Designing a nanobody against a Bacteroidales nucleotidyl transferase domain protein

The target is a polymerase nucleotidyl transferase domain-containing protein from Bacteroidales.

Target sequence: MMKTKNEYIADVRQFKERFASKYGIRSIGIFGSVARGEHRLDSDLDVFVELEEADPFTMFDIREALESLCGCKVDLLRLRKGLRDLLLKRIEQDGIYI

Starting nanobody, numbered sequentially: EVQVVESGGGLVQPGGSLRLSCAASGFSLSSSYTLIGWYRQAPGNQHERVAIIDDDGNTYYPDSVKGRFTISRDNAKNTGYLQMNSLKSEDTAVYYCATDLNDYYTYRFLYWGQGTQVTVSS

Predicted complex (target, then binder):
Amino acid sequence: MMKTKNEYIADVRQFKERFASKYGIRSIGIFGSVARGEHRLDSDLDVFVELEEADPFTMFDIREALESLCGCKVDLLRLRKGLRDLLLKRIEQDGIYI
Amino acid sequence: EVQVVESGGGLVQPGGSLRLSCAASGFSLSSSYTLIGWYRQAPGNQHERVAIIDDDGNTYYPDSVKGRFTISRDNAKNTGYLQMNSLKSEDTAVYYCATDLNDYYTYRFLYWGQGTQVTVSS
């Protein structure tokens, strides 16, 4: 019923394999409670991506596709220059590149 | 308490212009990773994305309005804008402003206005 950390990682890896070229994804990973193994049944999946080009239309499409594949609500963060230090620190501490 | 309210719609002849406003309340456009989007819906159609502006000022438009519409934001006035030029009958729709309130981009619009009617007719 609830997906494990490793099941989410497999879902995101499948997404990367199928769609990274289509969406111009340079890197993708997870962070937050799923990455720490602390998530609950109703937890969101926190995903970070680095894109070749900044494009909010593409970011909306990525989020929708990830939610469909992972079967849960996805909070999507674009890695970019000028990210707040707290967000960078969370990714450094908890982040798992896929 | 978080709200966005559209204004500026109306009746205009083909080739005319309108400027829509999206007034935000209950939050500050300047204090978050906030996106502003404009969508439209004609009778019998699904919502169509018309324009998005991010907190860095990057703008994105579909081909149907590119070059004719310009989205902007004035964070000091807590207001977004959609300047619509060279209007065509095909632009007739209810226009909705939407926003995403988050500490980082979620790319999901959570707050929607009730819409403003734009009618392009001779």

All structures and binding effects here are computed predictions, not experimental measurements.

1. Does D55I with Y104A favour or disfavour binding to the target? Result: Neither, by prediction, so the starting design remains the running best. Binder Asp55 in CDR2 gives up a salt bridge to target Arg80. In CDR3, position 104 loses contact with target Leu87, as does Tyr107 with target Leu76. These contacts appear dispensable here.

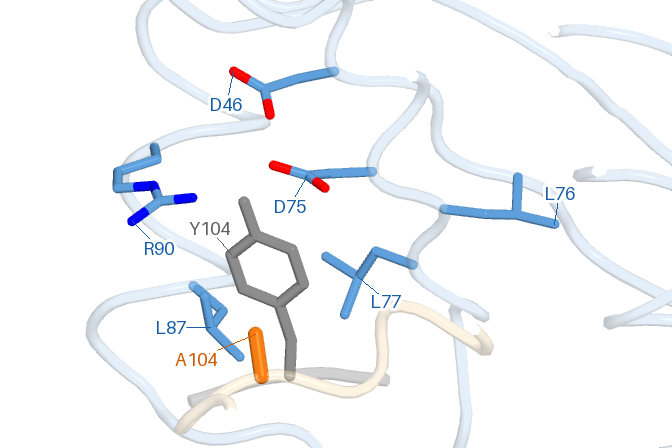
Y104A near target Leu77, Leu87 and Arg90, with the old side chain gray, the new one orange and target residues blue. Throughout, dashed lines are the polar contacts of just the one model drawn; the text counts only contacts that most of the models share.

2. What does Y107L do to affinity? Result: It lowers predicted affinity and is dropped. Binder Tyr107 rests against target Met59, Phe60 and Leu76, while its backbone hydrogen-bonds to target Arg63. The leucine variant cannot be placed reliably, so its contacts offer no explanation.

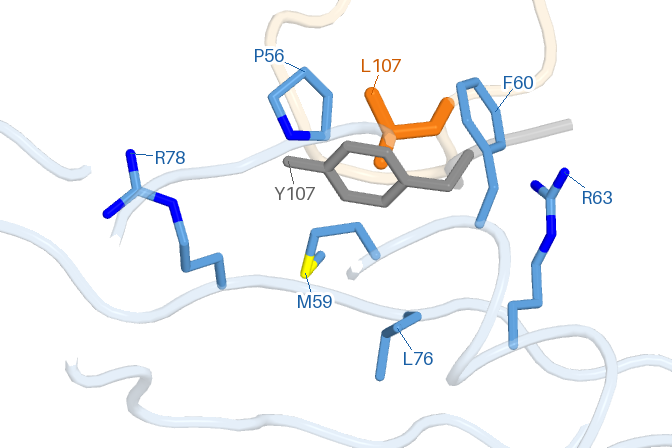
Y107L beside target Met59, Phe60, Arg63 and Leu76.

3. Does the variant with I52R and D56L bind better or worse than the running best? Result: Worse; predicted binding drops. In CDR2, Ile52 lies against target Pro56, Phe57 and Phe60, and Asp56 pairs with target Arg80. The variant's position is uncertain, but either a charge on that hydrophobic patch or the removal of the acid could be responsible.

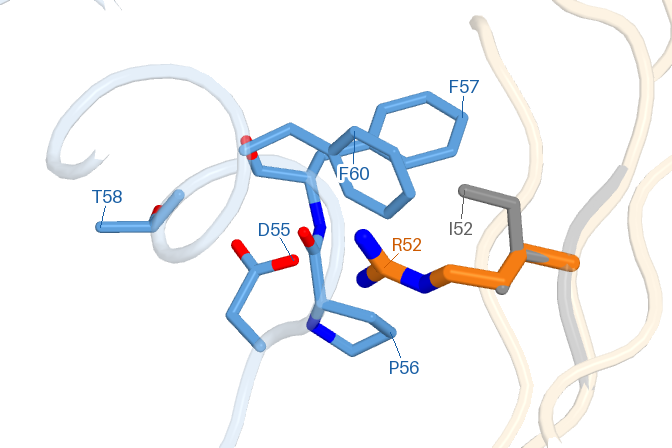
I52R laid onto the earlier pose, near target Pro56, Phe57 and Phe60.

4. Does S31R favour or disfavour binding? Result: It favours predicted binding and joins the running best. Ser31 in CDR1 only grazes target Arg84, and the arginine finds no lasting partner, so the contacts do not explain the gain.

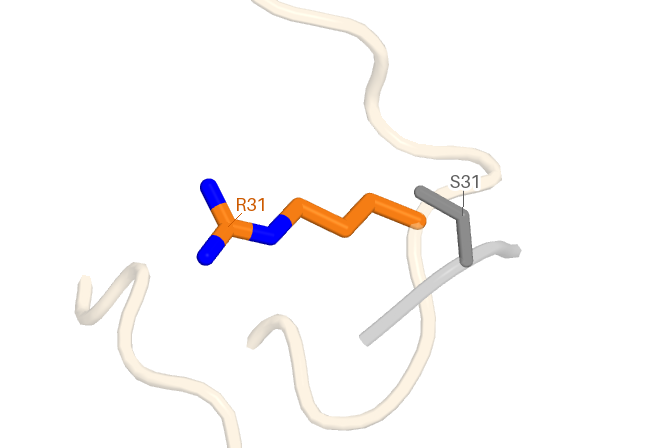
S31R, with no target residue close enough to draw.

5. What do Y107W and F109L together do to affinity? Result: They lower it sharply in the prediction. Binder Tyr107 now meets target Pro56, Met59 and Phe60, and binder Phe109 also leans on that phenylalanine. No dependable arrangement emerges for the variant. Enlarging one ring while removing the other may spoil their shared fit.

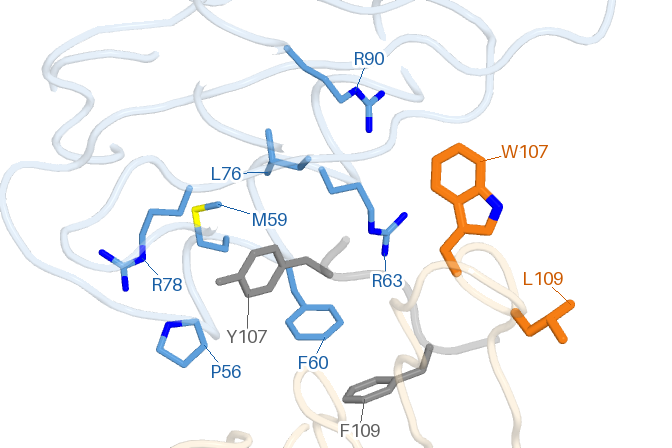
Y107W and F109L laid onto the earlier pose, around target Pro56, Met59, Phe60 and Arg63.

6. Does the S32P variant bind better or worse than the running best? Result: Neither; predicted binding is about the same, and the running best stands. Neither serine nor proline at this CDR1 position holds a target contact. Neighbouring binder Tyr33 loses its contact with target Arg84 at no apparent cost.

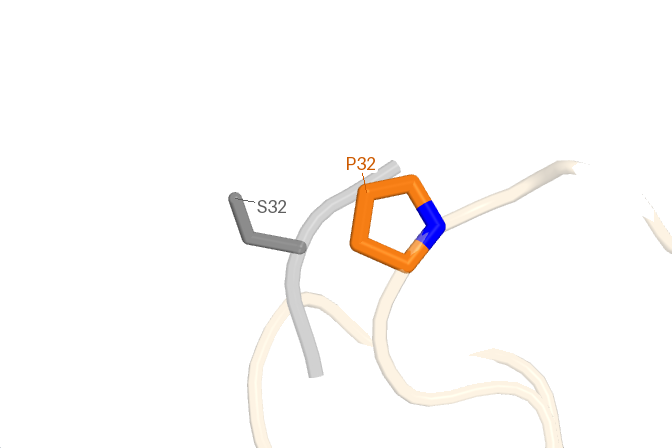
S32P, with no target residue within drawing range.

7. Does D103Q with Y107V favour or disfavour binding? Result: The pair strongly disfavours predicted binding. Binder Asp103 only brushes target Arg84 and Leu87, whereas binder Tyr107 covers target Pro56, Met59 and Phe60. A short, branched valine may fill that space poorly, but the variant has no reliable placement and neither mutation is tested alone.

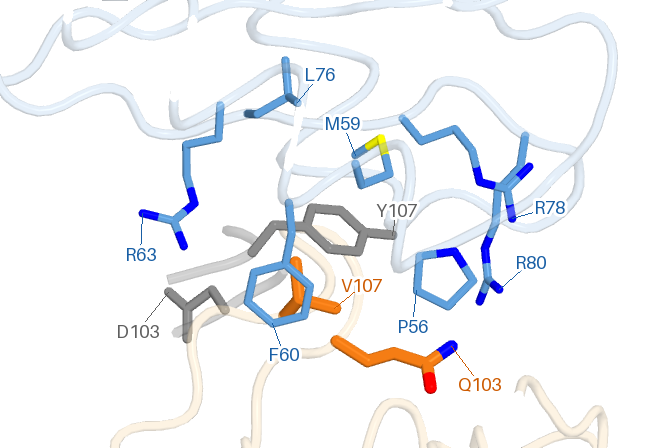
Y107V and D103Q, with target Pro56, Met59, Phe60 and Arg80.

8. What does R108K do to affinity? Result: It lowers computed affinity. Arg108 in CDR3 forms salt bridges with target Glu67 and Asp75 and hydrogen-bonds to the backbone of target Val74. Lysine retains only contact with target Arg63, and salt bridges gained between CDR2 and target Arg80 do not compensate. Charge alone seems insufficient: arginine's broad guanidinium group can reach several partners at once.

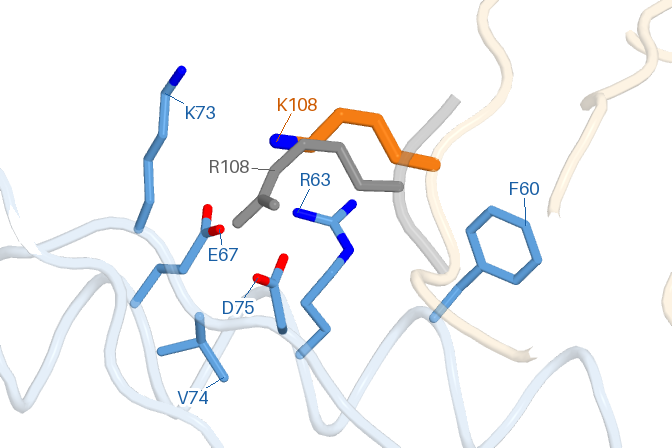
R108K among target Arg63, Glu67, Val74 and Asp75.

9. Does the variant with T106S and F109H bind better or worse than the running best? Result: Far worse, by prediction. Binder Thr106 sits against target Asp75, and binder Phe109 against target Phe60. Both replacements offer less nonpolar surface, a plausible cause, although the new complex is too uncertain to confirm it.

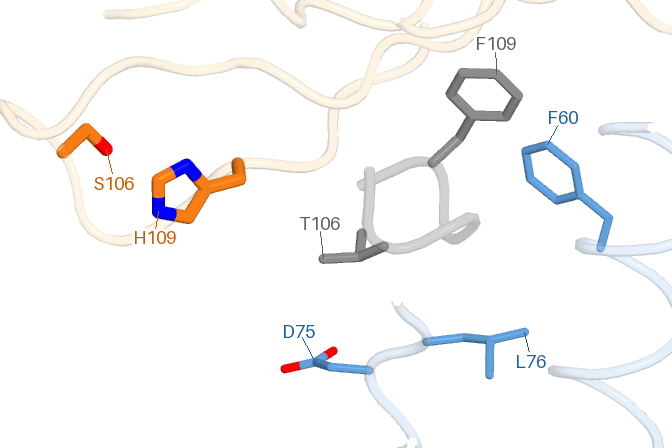
F109H and T106S laid onto the earlier pose, near target Phe60, Asp75 and Leu76.

10. Does S32P with Y60T favour or disfavour binding? Result: The pair strongly favours predicted binding, and both are carried forward. Tyr60 in CDR2 lies on target Pro56 and Phe57; the smaller threonine stays against Phe57 and hydrogen-bonds to its backbone and to target Asp55. Binder Pro32 has no steady partner. Among other shifts, binder Tyr33 and Asp55 engage target Arg80. Since S32P alone is neutral in step 6, Y60T probably drives the gain, though the two may cooperate.

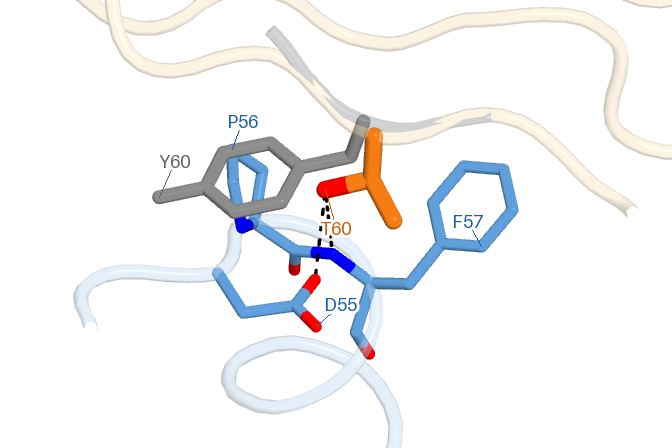
Y60T beside target Asp55, Pro56 and Phe57, with the old binder laid onto the new pose.

11. What do L35G and N58P do to affinity? Result: They lower predicted affinity greatly. Leu35 in CDR1 touches target Phe60, and Asn58 in CDR2 touches target Ala54 and Pro56. The variant finds no convincing position. Glycine removes a hydrophobic side chain and proline restricts the backbone, so either could disturb the binding surface.

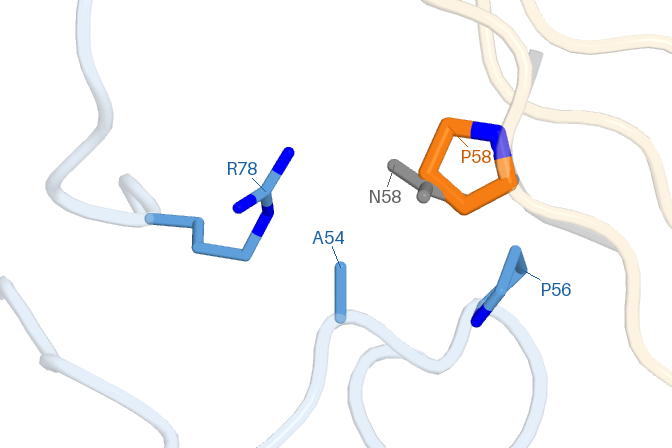
N58P laid onto the earlier pose, near target Ala54, Pro56 and Arg78.

12. Does the variant with D100N and F109W bind better or worse than the running best? Result: Better; predicted binding improves, and both are kept. Binder position 100 has no stable target contact before or after, while Trp109 keeps the contact with target Phe60 using a larger ring. Binder Pro32, Tyr33 and Tyr105 gain contacts with target Arg84, Leu83 and Phe31, respectively. The larger ring, the removed charge or both may help the loops settle.

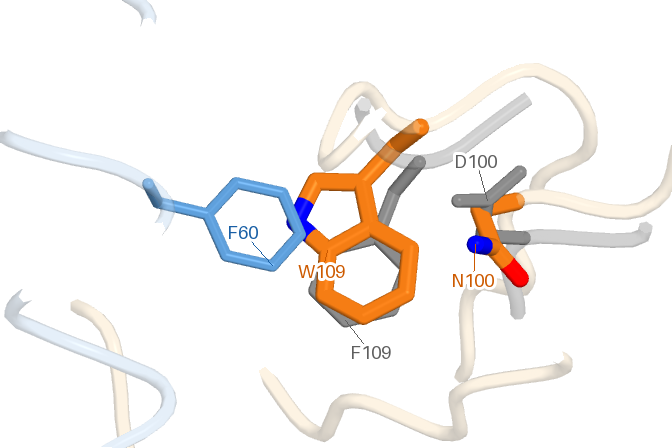
F109W and D100N, with target Phe60.

13. Does D54K with W109Y favour or disfavour binding? Result: The pair strongly disfavours modelled binding. Asp54 in CDR2 touches target Pro56 and forms a salt bridge with target Arg78. The variant sits differently, with its lysine just grazing target Glu53 and its Tyr109 off target Phe60. Charge reversal beside an arginine is a likely liability, but the ring change may also contribute.

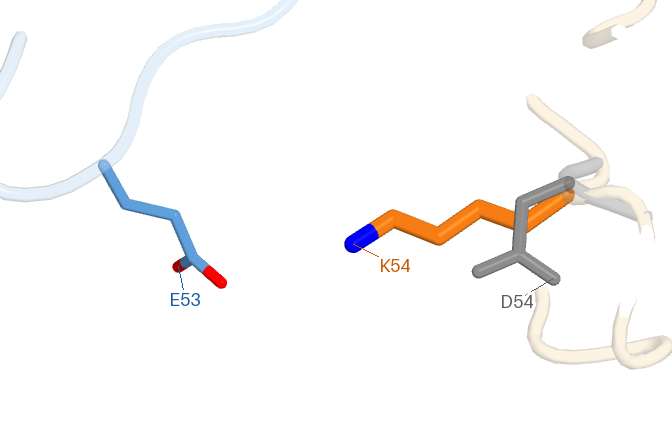
D54K near target Glu53, with the old binder laid onto the new pose.

14. What do D56Y and Y105L do to affinity? Result: They lower expected affinity. Binder position 56 trades salt bridges with target Arg78 and Arg80 for a hydrogen bond to the backbone of target Lys81, while still touching Arg80. Tyr105 in CDR3 nestles among target Phe31, Asp75, Leu76, Leu77 and Leu87 and hydrogen-bonds to target Asp46; leucine merely skims the site. Either loss could account for the drop.

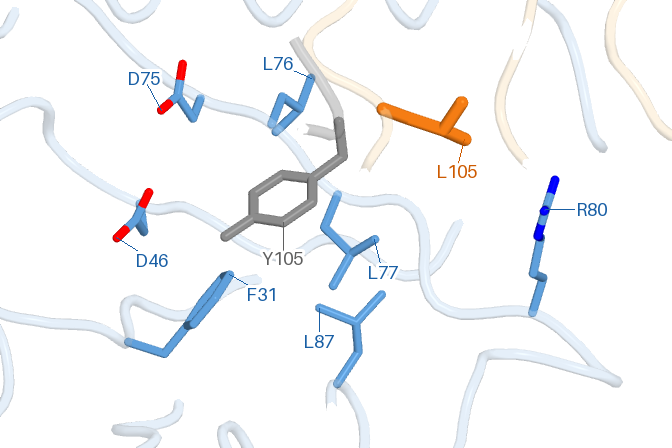
Y105L among target Phe31, Asp46, Leu76, Leu77 and Leu87.

15. Does the variant with D54N and Y105F bind better or worse than the running best? Result: Far worse; predicted binding falls steeply. Binder Asn54 cannot form the salt bridge to target Arg78. Binder Phe105 keeps much of the tyrosine's packing but loses target Phe31 and, lacking a hydroxyl, the hydrogen bond to target Asp46. Both mutations nearly preserve shape, suggesting that the charge, the hydroxyl or both matter.

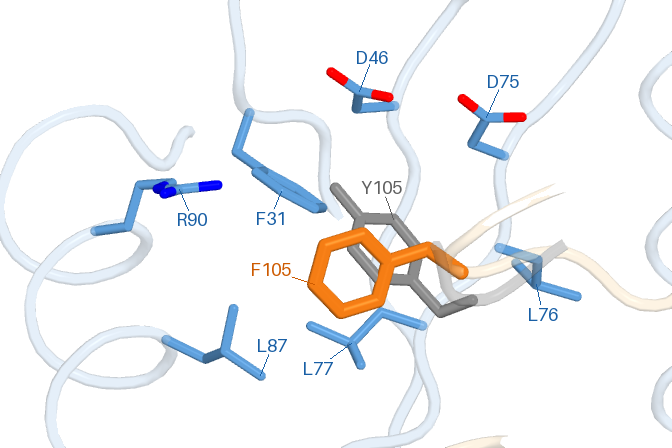
Y105F among target Phe31, Asp46, Asp75, Leu77 and Leu87.

16. Does L35T with R108Y favour or disfavour binding? Result: The pair heavily disfavours predicted binding. Tyrosine cannot reproduce the salt bridges from binder Arg108 to target Glu67 and Asp75, and threonine offers target Phe60 less hydrophobic surface than binder Leu35 does. This agrees with step 8, though the variant's own contacts are unresolved.

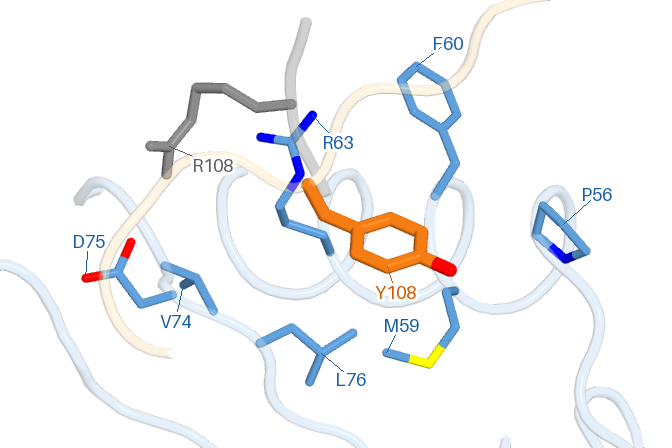
R108Y near target Phe60, Arg63, Val74 and Asp75.

17. What do Y61L and Y107L do to affinity? Result: Nothing meaningful; predicted affinity holds steady, and neither is kept. Position 61 in CDR2 only brushes target Phe57 either way. Binder Leu107 keeps the tyrosine's contacts with target Met59, Phe60, Arg63 and Leu76. The contrast with step 2 suggests that tolerance for leucine depends on the surrounding sequence, whether the accumulated mutations or Y61L.

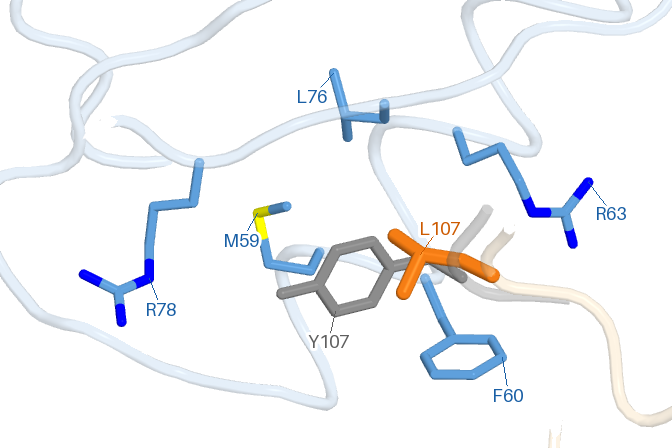
Y107L with target Met59, Phe60, Arg63 and Leu76.

The overall best design comes from step 12 and carries S31R, S32P, Y60T, D100N and F109W. It is predicted to bind far better than the start, with a confidently modelled interface.

Final sequence: EVQVVESGGGLVQPGGSLRLSCAASGFSLSRPYTLIGWYRQAPGNQHERVAIIDDDGNTTYPDSVKGRFTISRDNAKNTGYLQMNSLKSEDTAVYYCATNLNDYYTYRWLYWGQGTQVTVSS

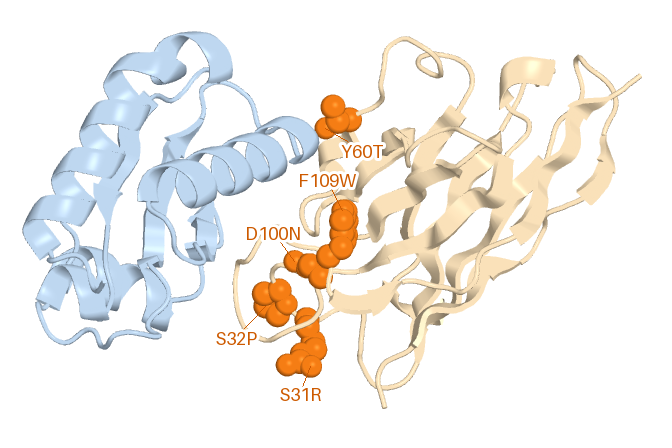
The final complex, with the target pale blue, the binder pale orange and side chains that differ from the start as orange spheres.

What does this target want from a binder? The predictions favour hydrophobic cover for target Pro56, Phe57, Met59 and Phe60, supplied by binder Leu35, Ile52, Tyr107 and Trp109. At the edge of that patch, they prefer a small hydrogen-bonding threonine to tyrosine at binder position 60.

They also favour precise polar partners: binder Asp54 and Asp56 facing target Arg78 and Arg80, binder Tyr105 reaching target Asp46, and binder Arg108 spanning target Glu67 and Asp75. Binder Arg31 helps without an evident contact.

The predictions argue against replacing binder Arg108, even with lysine, and give no reason to replace Tyr107. Less certainly, because the evidence comes from paired mutations, they discourage positive charge at binder positions 52 and 54, losing the acids at 54 and 56 or the hydroxyl at 105, proline at 58, and smaller or more polar residues at 35 and 109.